# Tuning a minibinder against a Rhizobium WYL domain protein

The binder covers a loop-rich face of a WYL domain-containing protein from Rhizobium, where an aromatic patch lies beside a group of charged side chains. Every binding outcome here is a prediction drawn from computed structures of the complex, and nothing is measured.

Target: MMLGLSLSLTNTALLNHGVHRPAPPVLITQAIQNRCRITCKINGKASVLEPYALYKALDETFLNAVVVYSEKKSLRKFQITKFAVAALSEMVVTNDNFFANWAFDVSSINPEKIIAAIELVAYS

Starting 64-residue binder: QNFPGDFDDIFDSPEDMQMFMKMFAKMSDQDFELFMRAFGERASPKTRRRFRRRLRRLFRRAKA

The two are predicted to dock like this:
Amino acid sequence: MMLGLSLSLTNTALLNHGVHRPAPPVLITQAIQNRCRITCKINGKASVLEPYALYKALDETFLNAVVVYSEKKSLRKFQITKFAVAALSEMVVTNDNFFANWAFDVSSINPEKIIAAIELVAYS
Amino acid sequence: QNFPGDFDDIFDSPEDMQMFMKMFAKMSDQDFELFMRAFGERASPKTRRRFRRRLRRLFRRAKA
């Protein structure tokens, strides 16, 4: 009874907003597929990420990404860093496309656990 | 693939130039502009001065 009323009120509030906001893994998947930078907060620090791989491990979801800005400081090194998606807040997918670094190697991730990853063209 | 990951680690060797030629031949103009933006943002001033014109020339040759 109380649960049923609460669910009804929740549904009405969502309808009155008129917008469904995608969950973070959906946003990150779109950013990976379109090679778009993400803005977010990591431990309260405003950051810009280039997302490379989204995957599951041990009931958690992780993002391997390059931090290009932290607190408006530019970071030049290509360095893939692993983030728990749950530790990322205020996520926005930007329209700023990035060049996917050819040095990216997804082989360390169990392919059965990959949700999305940058796909590089093979060169010989 | 032999790309070193950081632009400051580019070697001016025939092997590196062959790698760039192969990669550039498969790129659109838009992809190359994104590559050069990344190069301009990430490479040191010394590396930019040394390779900027070379990379652009190499792209034109790859598309010829």

Initially, the binder's first two helices bring hydrophobic residues against target F99, W102 and Y123. The second helix also pairs with the charges on target R37, E50 and D96.

## 1. G to P at position 5

With this substitution, the binder is predicted to bind more strongly. Proline keeps this loop position's backbone hydrogen bond to target N101 and adds contact with target F78. Binder P4, Y7's eventual position (here F7) and I10 now engage target W102, while binder F3 and M27 lose their hold on it. Proline may stiffen the loop in a useful shape, and it carries forward.

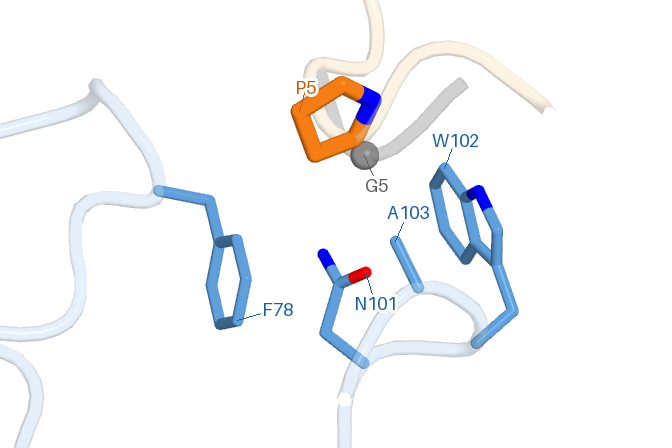
G to P at position 5 near target F78, N101 and W102, with the old side chain gray, the new one orange and target residues blue. The close-ups each come from a single predicted structure, whose polar contacts are dashed; a bond that most other predictions lack is treated as absent in the text.

## 2. F to W at position 3

The predicted call is much weaker binding. Binder F3 only grazes target W102 and A103, and tryptophan finds no lasting partner. Binder K26 also loses contact with target V121. The larger ring may disturb the loop.

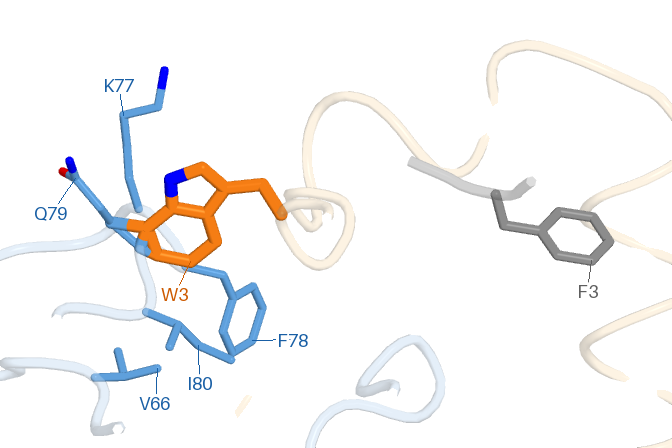
F to W at position 3 near target K77 and F78, with the old binder overlaid on the new pose.

## 3. F to Y at position 7, D to E at position 31

Against the best design so far, this pair is predicted to do better. Binder position 7 still rests against target W102, and position 31, in helix 2, still only brushes target F99. Binder M19 gains contact with target Y123 and binder R42 hydrogen-bonds to the target L75 backbone, while binder D6 loses its bond to target F78. Neither substitution can be credited alone, and both carry forward.

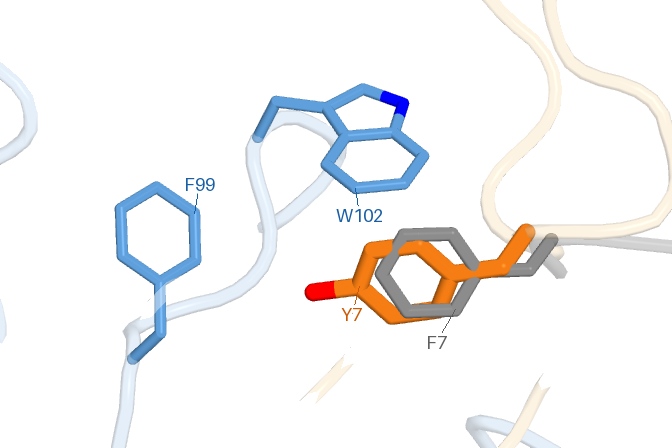
F to Y at position 7, with target F99 and W102.

## 4. Y to Q at position 7, L to F at position 34

The target is expected to find this a far looser partner. Binder Y7 lies against target W102 and binder L34 against target N97 and F99, but the variant cannot be placed reliably. Losing a ring, crowding helix 2, or both could be responsible.

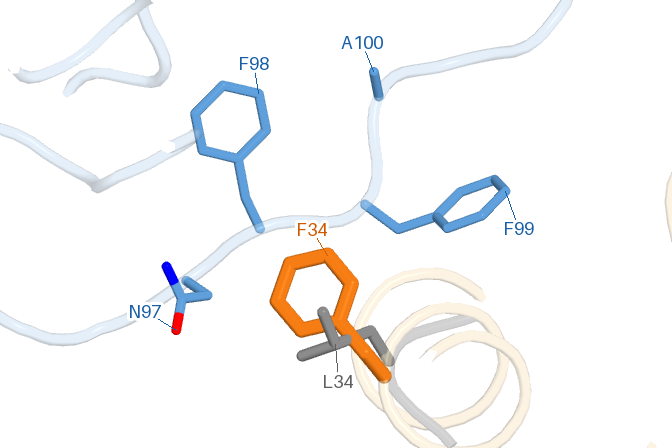
L to F at position 34 near target N97 and F99, with the variant overlaid on the earlier pose.

## 5. E to D at position 41

My read of the prediction is a large loss in affinity. Binder E41, in helix 2, forms a salt bridge with target R37, whereas aspartate hardly reaches target R37 or R76. The binder M19 and R42 contacts gained in design 3 also disappear. The charge is unchanged, so the shorter side chain is the likely problem.

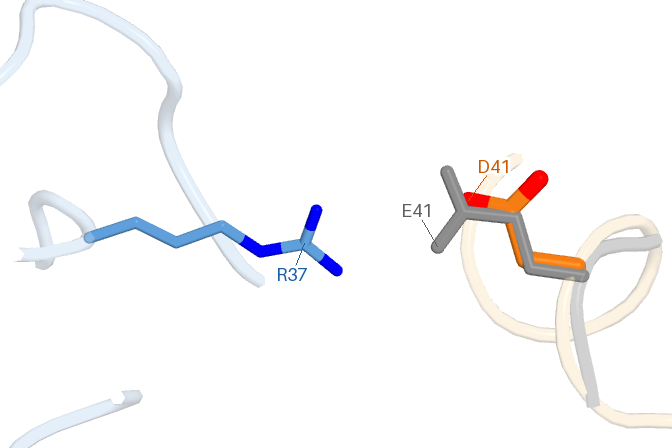
E to D at position 41, with target R37.

## 6. K to E at position 26

The modelled effect is unfavorable. Binder K26, in helix 1, hydrogen-bonds to the backbone of target A122, while glutamate instead leans against target Y123. A carboxylate cannot donate a hydrogen bond to a backbone carbonyl, which plausibly explains the loss.

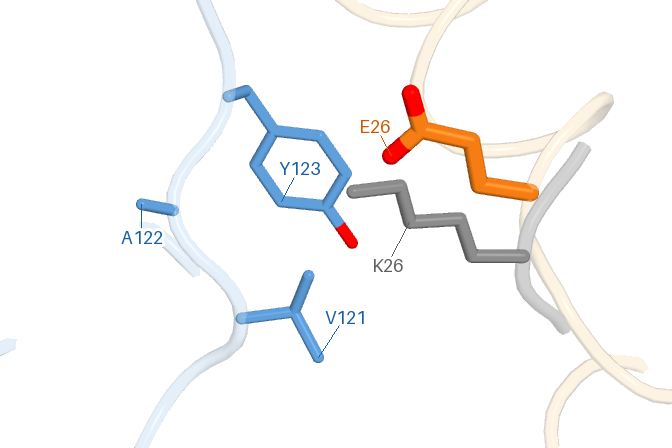
K to E at position 26, with target V121, A122 and Y123.

## 7. A to G at position 43

Bearing this substitution, the binder is predicted to bind far less strongly. The backbone hydrogen bond from binder A43 to target R76 goes, and the binder docks differently. Glycine could make the same bond, so I suspect it loosens the loop after helix 2.

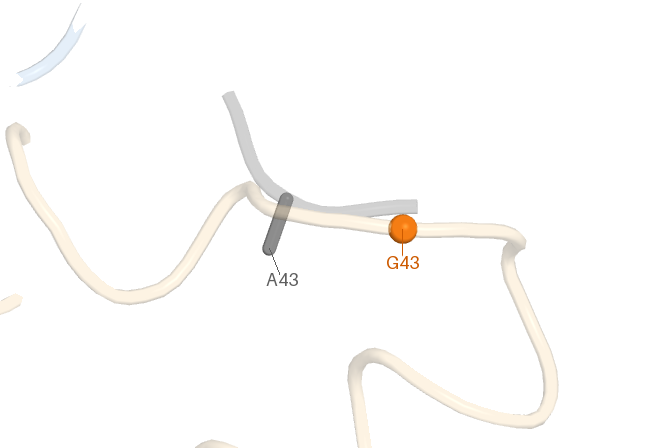
A to G at position 43, with the old binder overlaid on the new pose and no target residue close enough to draw.

## 8. Q to V at position 1, E to Q at position 41

The computed verdict is sharply reduced binding. Binder position 1 has no stable target contact either way. At position 41, the salt bridge to target R37 becomes a neutral hydrogen bond, and binder M19 and K26 lose their links to target Y123 and A122. The missing charge is the likelier cause, though the pair does not isolate it.

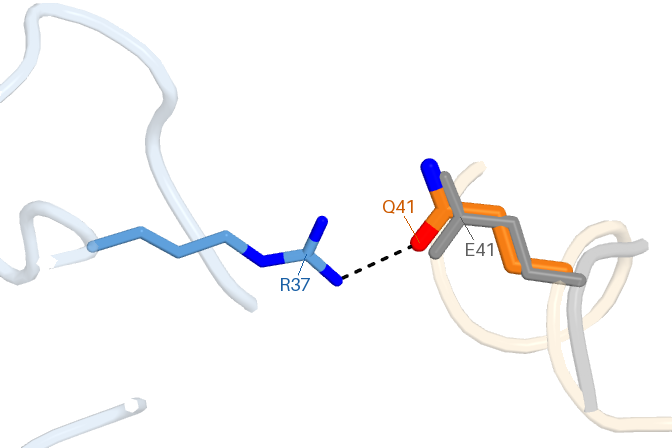
E to Q at position 41, with target R37.

## 9. L to Q at position 34

This is predicted to fall well short of the best design so far. Glutamine keeps leucine's contact with target F99 but loses target N97. Binder M19 also leaves target Y123, although binder M23 and R42 gain contacts with target W102 and R76. A polar amide probably suits this spot beside an aromatic ring poorly.

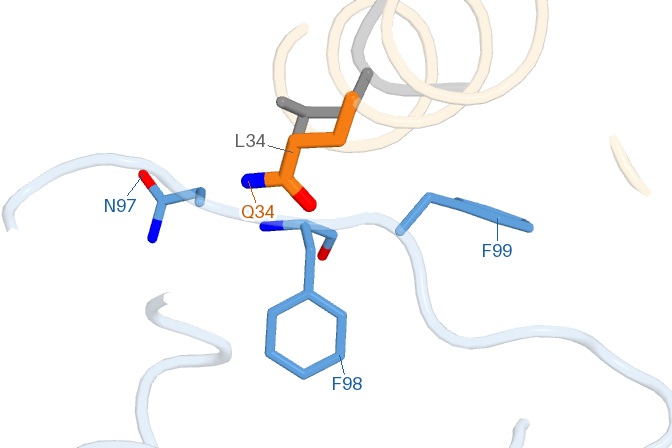
L to Q at position 34, with target N97, F98 and F99.

## 10. R to P at position 42

Proline here is expected to make a much looser partner. Although close to the like charge of target R37, binder R42 forms a salt bridge with target E50 and hydrogen-bonds to the backbone of target L75 and R76. The variant has no dependable docking position. Proline cannot supply those side-chain interactions and may also distort the end of helix 2.

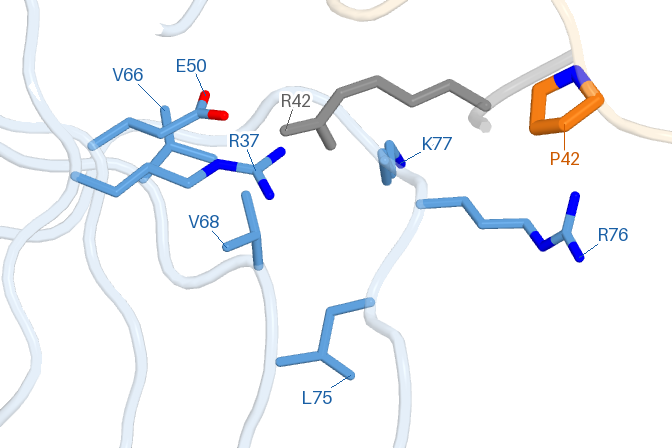
R to P at position 42 near target R37, E50, L75 and R76, with the variant overlaid on the earlier pose.

## 11. L to K at position 34

I read the prediction as a steep drop in affinity. Where leucine sits against target N97 and F99, lysine yields no trustworthy complex. As with glutamine, a polar tip seems a poor replacement for hydrophobic contact.

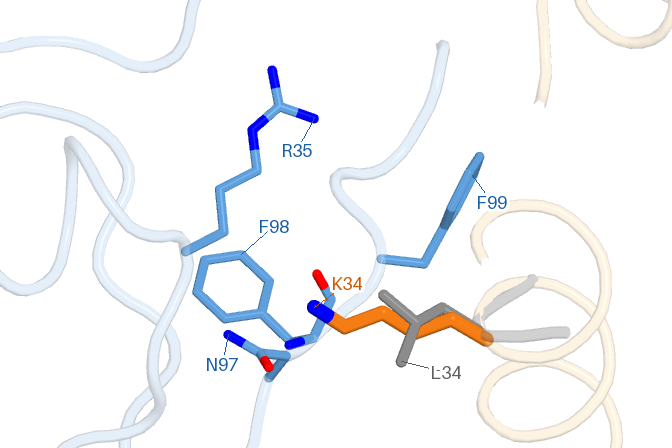
L to K at position 34 near target N97 and F99, with the variant overlaid on the earlier pose.

## 12. M to I at position 23

The modelled effect is strongly unfavorable. Binder M23, in helix 1, spans target F99 and Y123. Isoleucine keeps Y123 but trades F99 for W102, and binder P4, Y7 and I10 all lose W102. The branched side chain may fit this aromatic cluster less well than flexible methionine, displacing the binder's loop.

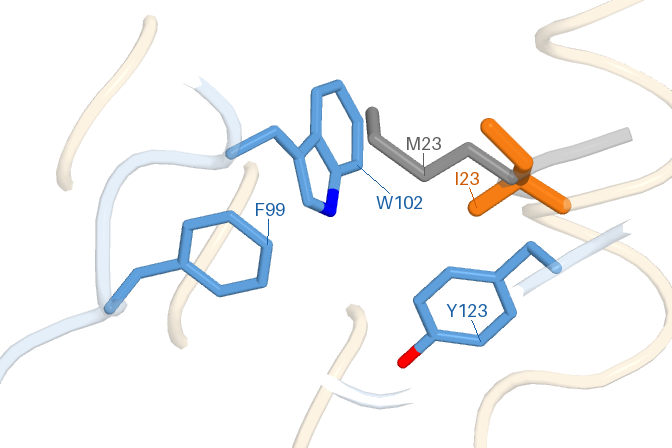
M to I at position 23, with target F99, W102 and Y123.

## 13. P to F at position 5

With phenylalanine, predicted binding is much weaker. The ring touches target A103, giving up proline's contact with target F78 and backbone bond to target N101. Binder P4, Y7 and I10 again lose target W102. Since proline outperforms both glycine and phenylalanine, loop shape probably matters more than hydrophobic bulk.

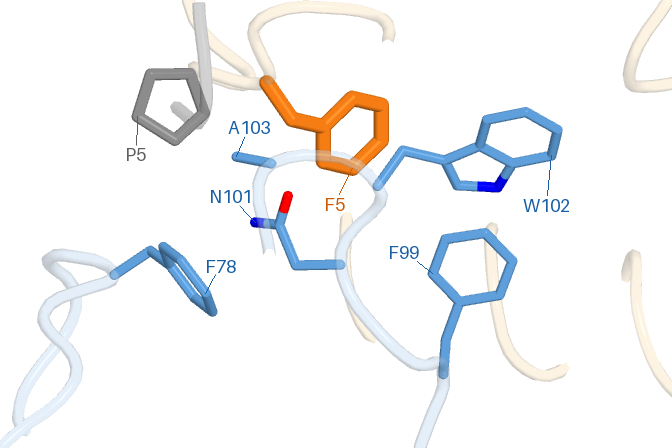
P to F at position 5, with target F78, N101, W102 and A103.

## 14. E to I at position 41

The predicted call is a large reduction in binding. Isoleucine cannot form glutamate's salt bridge to target R37, and no credible binding arrangement emerges. With the aspartate and glutamine variants, this suggests a need for both charge and reach.

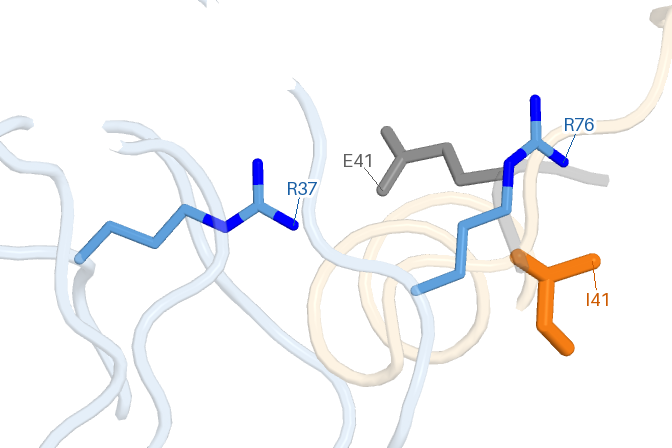
E to I at position 41 near target R37 and R76, with the variant overlaid on the earlier pose.

## 15. L to N at position 34, E to Q at position 41

Compared with the best design so far, this is computed to be far worse. The pair removes both the leucine against target N97 and F99 and the charge facing target R37, and the binder's placement becomes uncertain. Either substitution could be responsible.

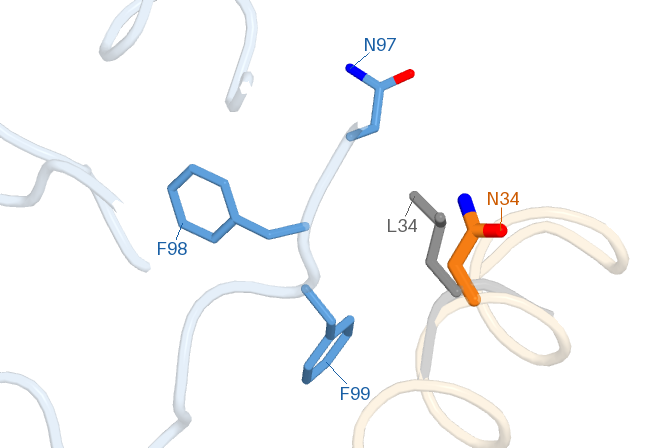
L to N at position 34 near target N97 and F99, with the variant overlaid on the earlier pose.

## 16. D to G at position 16

The target is expected to find this a tighter partner. Neither aspartate nor glycine at this helix 1 position keeps a contact with the target, so the contacts do not explain the gain. The glycine carries forward.

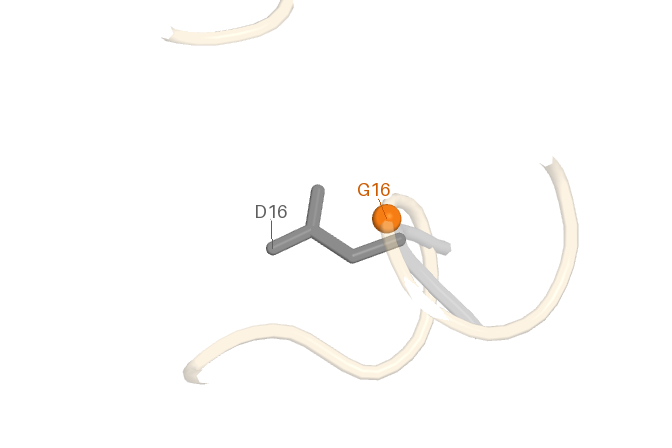
D to G at position 16, with no target residue close enough to draw.

## What this target wants

Design 16 is the best overall, with a confidently modelled interface and far better predicted binding than the start. It carries G to P at position 5, F to Y at position 7, D to G at position 16 and D to E at position 31.

Final binder: QNFPPDYDDIFDSPEGMQMFMKMFAKMSDQEFELFMRAFGERASPKTRRRFRRRLRRLFRRAKA

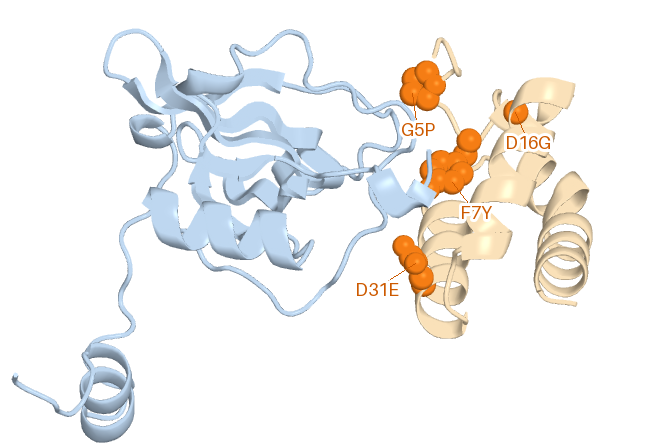
The final complex, with the target pale blue, the binder pale orange and side chains that differ from the start as orange spheres.

The predictions favor hydrophobic cover for the target's aromatic patch. Binder Y7, I10, M19 and F20 surround target W102, and binder M27 and F35 meet target F99. Flexible M23 touches both rings and target Y123. Proline at binder position 5 appears to position the loop, and leucine is preferred at 34, beside target N97.

On the charged side, the predictions favor a long acidic side chain at binder position 41 for target R37, and arginine at 42 for target E50 and the R76 backbone. Binder R37 pairs with target D96.

They argue against bulkier rings at binder positions 3 and 5, isoleucine at 23, glutamate at 26, polar residues at 34, a shorter or uncharged side chain at 41, proline at 42 and glycine at 43.